# Fitting a small binder to the side of Hcp

The surface this binder covers has two parts: a short helix and, beside it, a strand rich in aromatic side chains. Both belong to Hcp, the type VI secretion system needle protein from Saccharicrinis. Our binder is a 91-residue miniprotein. Every structure and binding effect we discuss is computed, and none is measured.

Target sequence: MSDLKTYLKLHKQSRSNMDGAFRDSFEVTYCEYELSKDLNKNGQAASVLKGGNIRLSIPLLPQEVLMHWLFDTQHIENGEITTHNVQSEVVEKIFFEEARLVEFRFHYESEGINNAATLITINAQRITLGDHEFKNYWR

Starting binder: NSAEARDLARLFLRFVAAAIALSRNGGFDPTAKAPPLDAPPDDDDDDAGVIPLRYQPYDRATGRWRDPGNDPADRLFYEILRRLREMRRRR

At the outset, the binder's first helix lies across the target's Pro62, Met67, Phe71, Phe104 and Phe106, with polar links to target Glu64, His68 and Tyr108. Each candidate applies edits to the incumbent, the best binder so far.

## 1. Val16Ala/Ile51Asn/Leu84Ile

This candidate comes out behind in the prediction. In the incumbent, binder Val16 rests against target Pro62 and Phe106, Leu84 meets target Phe71, and Ile51 only grazes the target. The smaller alanine may leave a gap, but with no reliable pose, the new contacts are unknown.

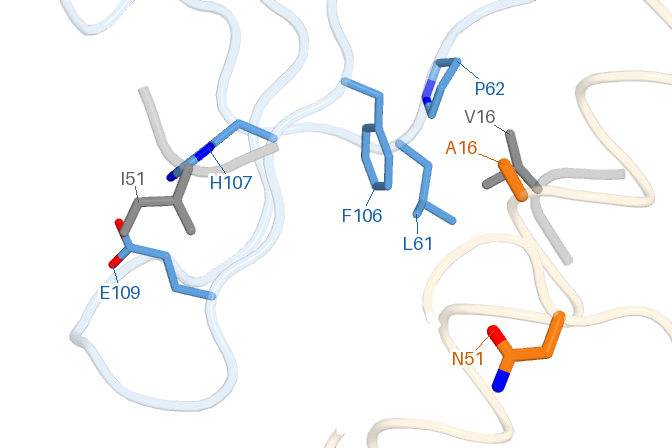
Val16Ala and Ile51Asn near target Pro62, Phe106 and Glu109, with old side chains gray, new ones orange and target residues blue. Dashes in these pictures mark polar contacts in a single prediction; the text counts only contacts that most of the models share.

## 2. Leu8Phe/Leu13Val/Arg91Leu

Here we expect a weaker binder. The incumbent's Leu8 touches target Phe71, its Leu13 covers target Pro62 and Glu64, and its Arg91 is peripheral. Phenylalanine could crowd one contact while valine falls short of the others, though the candidate's placement is too uncertain to tell.

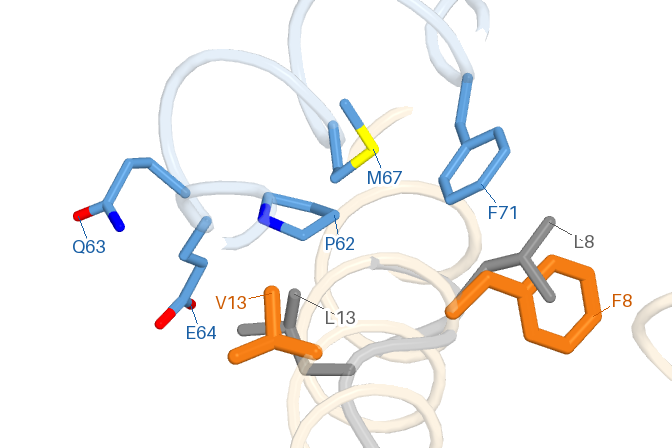
Leu13Val and Leu8Phe beside target Pro62, Glu64 and Phe71.

## 3. Ala5Leu/Val16Ile/Arg24Lys/Leu53Arg

The prediction puts this set behind the incumbent. Binder Ala5 sits against target Phe71 and Asp72, Val16 and Leu53 both meet target Phe106, and Arg24 hydrogen-bonds to target Tyr108. Added bulk on the helix may be hard to accommodate, but no dependable complex emerges.

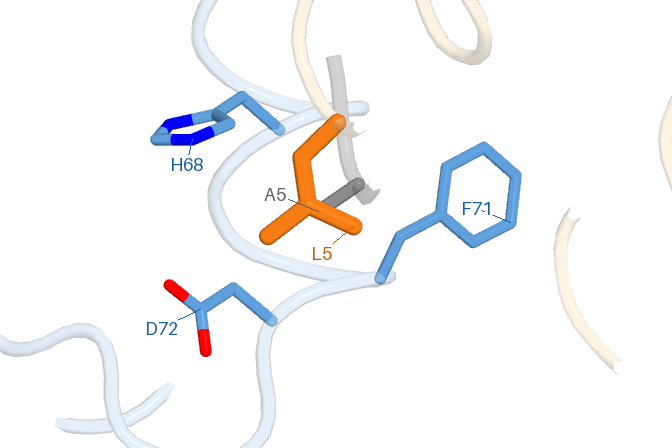
Ala5Leu among target His68, Phe71 and Asp72.

## 4. Arg6Gln/Arg10Met/Leu53Ala

The result is expected to be a weaker binder. The incumbent's Arg6 leans on target His68, and its Leu53 on target Phe106. Methionine cannot reproduce the salt bridge from binder Arg10 to target Glu64, which may contribute, although the new pose is unresolved.

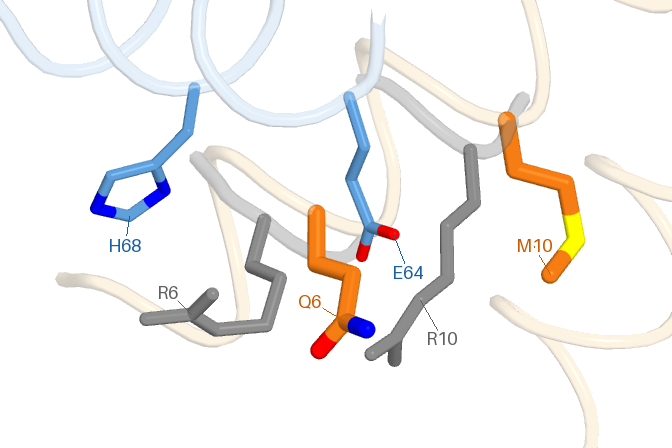
Arg6Gln and Arg10Met with target Glu64 and His68.

## 5. Ala5Leu/Phe12Tyr/Ile51Val

This combination comes out behind in the prediction. Binder Phe12 nestles among target Pro62, Met67, Phe71, Phe104 and Phe106, where tyrosine's hydroxyl might lack a partner. Without a trustworthy pose, we cannot separate that from the enlarged binder position 5 or the trimmed position 51.

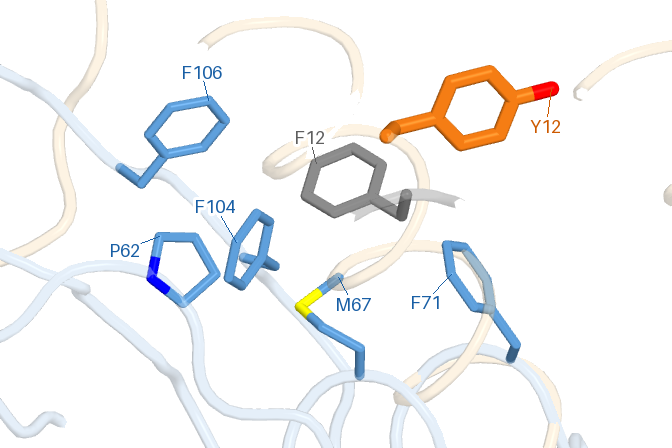
Phe12Tyr, laid onto the earlier design's pose, among target Pro62, Met67, Phe71, Phe104 and Phe106.

## 6. Arg6Gly/Arg10Met/Phe12Met/Met87Tyr

Weaker binding is predicted, and the candidate finds no convincing position. The binder gives up its central aromatic ring and the charge that pairs with target Glu64, while glycine may loosen its helix. Binder Met87 only brushes target Phe71 in the incumbent.

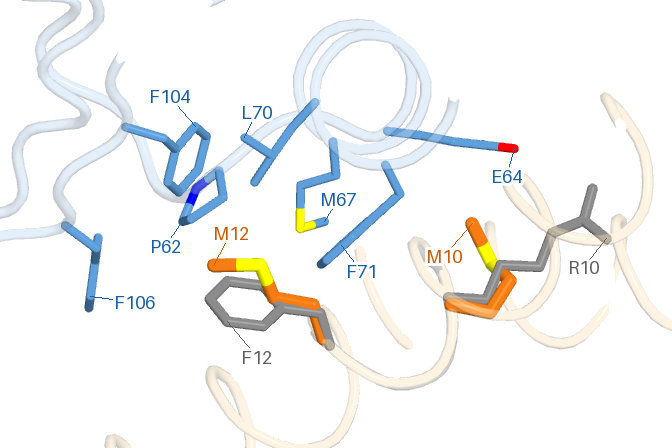
Phe12Met and Arg10Met near target Glu64, Met67, Phe71, Phe104 and Phe106.

## 7. Thr31Ser/Lys33Arg/Leu53Thr

This candidate is expected to be a stronger binder and becomes the incumbent. Binder positions 31 and 33 previously make no steady target contact. Now Ser31 hydrogen-bonds to target His107, and Arg33 lies against target Arg105 despite their like charges. Binder Thr53 gives up leucine's contact with target Phe106.

The pose shifts, bringing binder Phe15 onto target Phe106 and binder Ser23 onto target Tyr108. The gain may reflect this reseating, and no single edit can claim it.

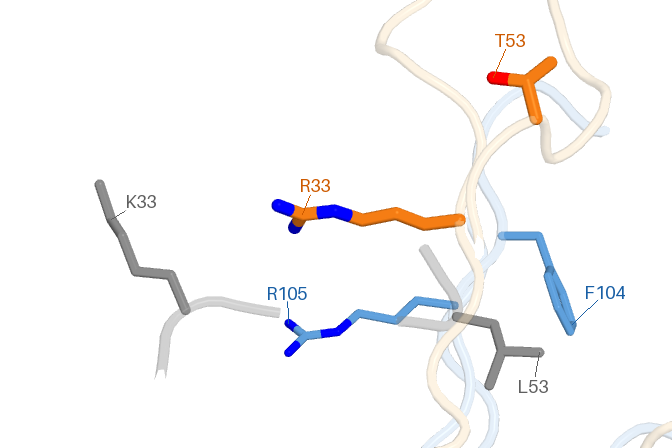
Lys33Arg and Leu53Thr near target Phe104 and Arg105, with the earlier binder laid onto this candidate's pose.

## 8. Leu8Glu/Leu13Met/Arg33Tyr/Pro52Tyr

In the prediction, this candidate falls far behind. Glutamate puts a charge where binder Leu8 meets target Phe71, plausibly a poor match. The other edits alter contacts with target Pro62, Glu64, Arg105 and Phe104, and no credible pose shows what replaces them.

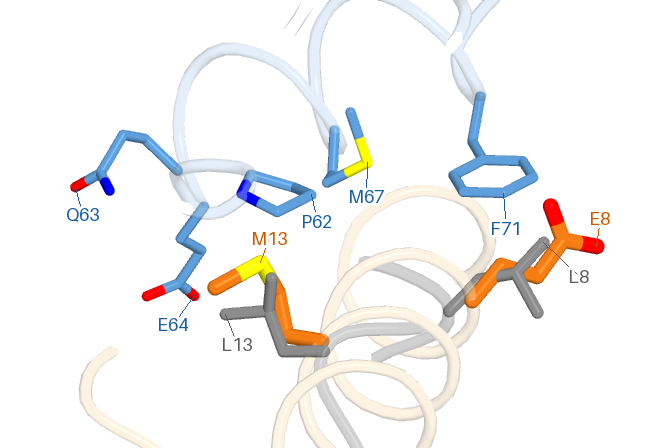
Leu13Met and Leu8Glu beside target Pro62, Glu64 and Phe71.

## 9. Ala9Gly/Ala32Gly/Leu37Glu

We expect a much weaker binder, with no well-defined placement. Binder Ala9 fits against target Met67 and His68, Ala32 skims the target strand, and Leu37 has no steady partner. The glycines may add unhelpful flexibility, but these contacts alone do not explain so large a drop.

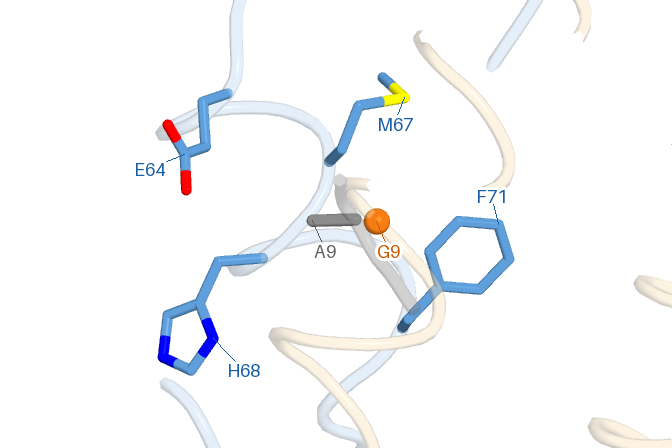
Ala9Gly facing target Met67 and His68.

## 10. Ser2Asn/Arg6Gln/Asn25Lys/Ile80Val

These edits come out far behind in the prediction. Of the original binder residues, only Ser2 has a definite contact, a hydrogen bond to target His68. Asparagine's different reach might disturb it, but the uncertain pose leaves the cause open.

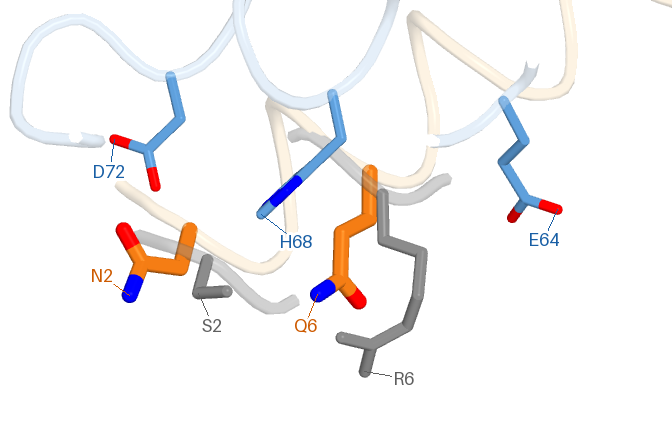
Ser2Asn and Arg6Gln near target Glu64, His68 and Asp72.

## 11. Asn25Gly/Arg33Lys/Ala39Arg

Much weaker binding is expected, and the complex is poorly determined. Binder Arg33 lies against target Arg105, while the other edited positions have no steady contact. Lysine keeps the charge and simply restores the starting residue, so the contacts offer little explanation.

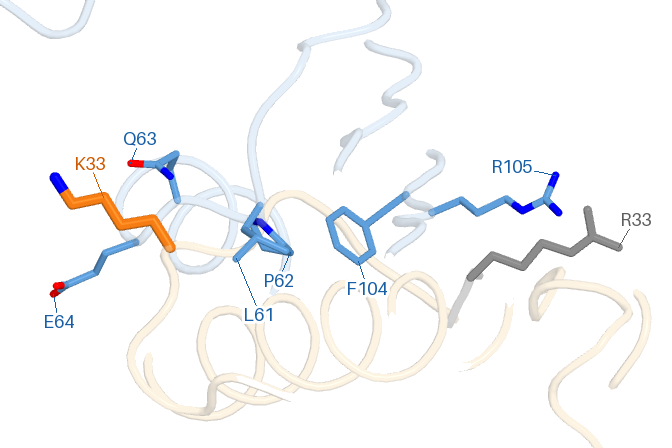
Arg33Lys, laid onto the earlier design's pose, near target Phe104 and Arg105.

## 12. Leu8Ile/Phe12Tyr/Leu13Tyr/Val16Ile

The prediction leaves this candidate far behind. All these edits reshape the binder's hydrophobic helix face, which covers target Pro62, Met67, Phe71 and Phe106. Extra bulk and hydroxyl groups could spoil that fit, though we have no reliable new contacts to inspect.

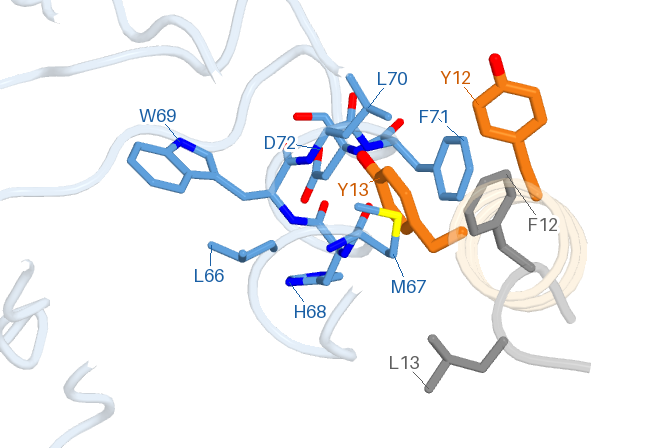
Phe12Tyr and Leu13Tyr, laid onto the earlier design's pose, with target Met67, His68 and Phe71.

## 13. Arg6Lys/Arg24Tyr/Asn25His/Pro30Arg

This one is expected to be a much weaker binder. Among the edited binder residues, only Pro30 makes a firm contact in the incumbent, with target Tyr108. A long, charged arginine may fit poorly there, but the candidate cannot be placed with any assurance.

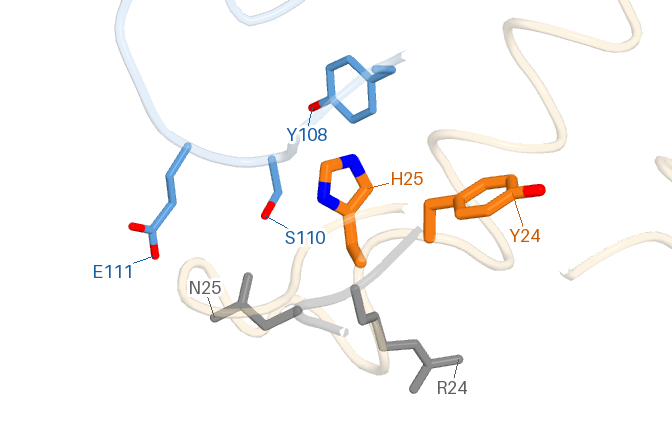
Arg24Tyr and Asn25His near target Tyr108, Ser110 and Glu111.

## 14. Ala9Asp/Arg33Gln/Ala34Gln/Ile51Tyr

The set comes out far behind in the prediction, without a settled pose. Aspartate brings charge to binder Ala9's snug site against target Met67 and His68. Tyrosine enlarges binder Ile51, which in the incumbent meets target Phe71. Either could hurt, as could the glutamines near the target strand.

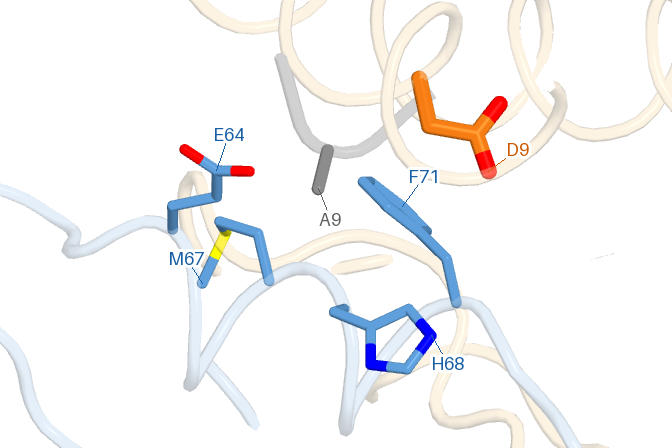
Ala9Asp, laid onto the earlier design's pose, among target Glu64, Met67, His68 and Phe71.

## 15. Arg6Leu/Ile20His/Val50Leu/Pro52Trp

A much weaker binder is predicted. The incumbent's Ile20 contacts target Leu61 and Tyr108, and its Pro52 contacts target Phe104, while its Arg6 and Val50 are marginal. Polar histidine and bulky tryptophan may suit those surfaces poorly, but the new arrangement is unclear.

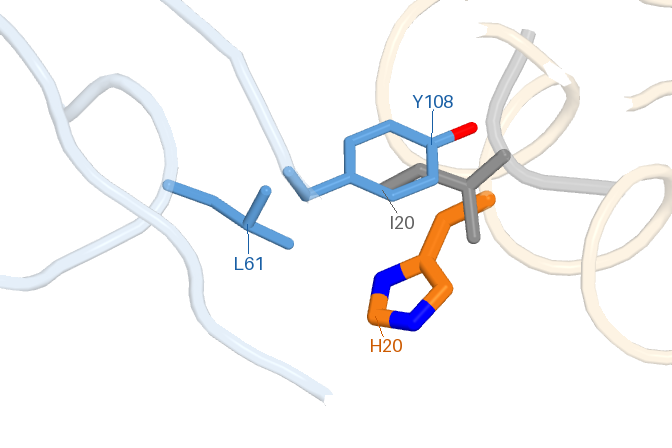
Ile20His beside target Leu61 and Tyr108.

## 16. Ser2Asp/Ala34Pro/Met87Leu

This candidate trails far behind in the prediction and lacks a dependable pose. Aspartate changes the binder side chain that hydrogen-bonds to target His68. Proline removes a backbone NH where binder Ala34 grazes target Phe104, possibly a handicap beside a strand. Binder Met87 is only marginally involved.

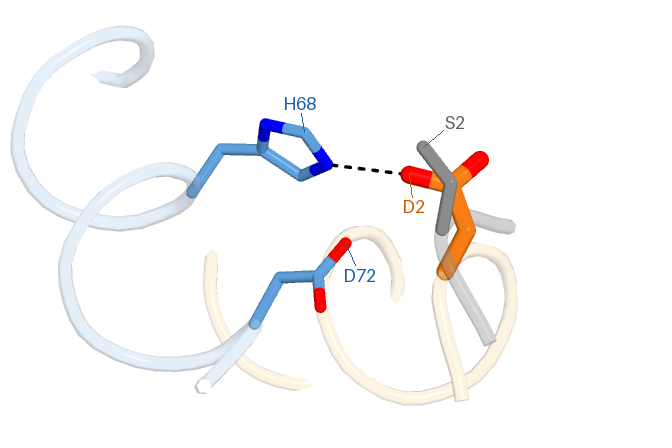
Ser2Asp near target His68 and Asp72.

## 17. Gly27Ser/Pro30Val/Leu37Pro/Pro57Ala

This candidate is expected to be a much stronger binder and takes over as the incumbent. Where binder Pro30 touches target Tyr108, Val30 instead meets target Phe104 and Phe106 and forms a backbone hydrogen bond with the latter. Binder Ser27 gains contact with target Glu109, while binder positions 37 and 57 still have no steady partner.

The pose shifts: binder Arg24 and Gly26 gain hydrogen bonds to target Ser110, and binder Phe12 and Phe15 leave target Phe106. Valine favors strands and has the backbone NH that proline lacks, so improved strand pairing is a plausible explanation, although no variant isolates that edit.

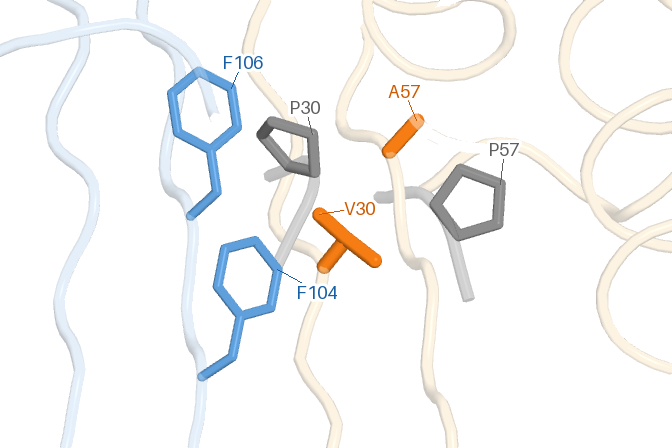
Pro30Val and Pro57Ala with target Phe104 and Phe106, the earlier binder laid onto this candidate's pose.

## 18. Ala9Gly/Ile20Lys/Phe28Leu

These edits come out behind in the prediction. Binder Gly9 only skims target Met67 and Phe71, where alanine sits firmly against target Met67 and His68. Binder Lys20 still meets target Leu61 and Tyr108, and binder Leu28 keeps its contacts with target Phe106 and Tyr108, including the backbone hydrogen bond.

Elsewhere, binder Ser2 loses its backbone bond to target His68, binder Phe12 leaves target Pro62, and binder Asp29 no longer rests against target His107. Together, these losses suggest a looser fit.

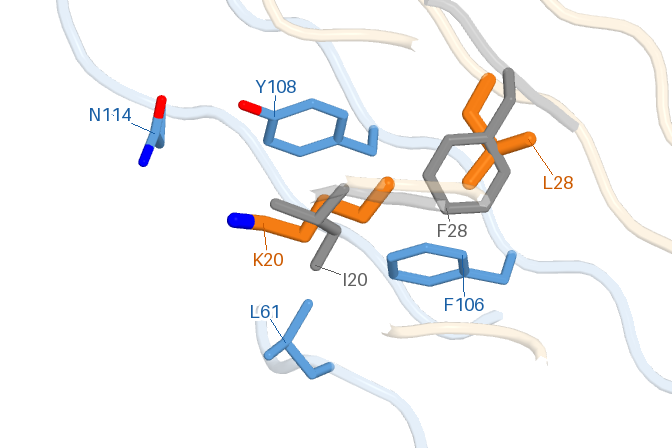
Phe28Leu and Ile20Lys near target Leu61, Phe106 and Tyr108.

## What this target wants from a binder

The best design is candidate 17, which also carries the edits of candidate 7. It comes out far ahead of the start in the prediction, with a confidently modelled interface.

Final binder: NSAEARDLARLFLRFVAAAIALSRNGSFDVSARAPPPDAPPDDDDDDAGVIPTRYQAYDRATGRWRDPGNDPADRLFYEILRRLREMRRRR

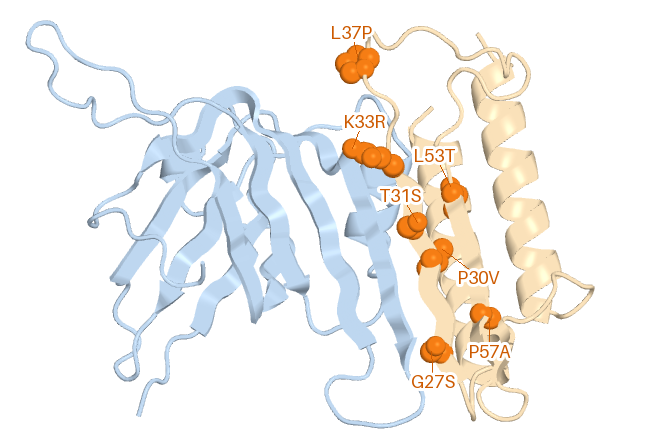
The final complex, with the target pale blue, the binder pale orange and side chains that differ from the start as orange spheres.

The predictions favor a hydrophobic helix face beside a paired strand. On the binder's helix, Phe12 fills the patch formed by target Pro62, Met67, Phe71 and Phe104. Aliphatic Leu8, Leu13, Val16 and Ile20 extend the cover, with small alanines at positions 5 and 9. At the rim, binder Ser2 hydrogen-bonds to target His68, Arg10 pairs with target Glu64, and Arg60 pairs with target Glu109 and Glu111.

Along the strand, the backbones of binder Gly26, Phe28, Val30, Ala32 and Ala34 bond to target Ser110, Tyr108, Phe106, Phe104 and Val102, respectively. Hydrophobic side chains at binder positions 28 and 30 cover the target's aromatic rings.

Because the edits come in groups, the cautions apply more firmly to regions than to single residues. The predictions favor keeping proline out of the pairing segment, and avoiding charge, glycine or extra bulk on the buried face of the binder's helix.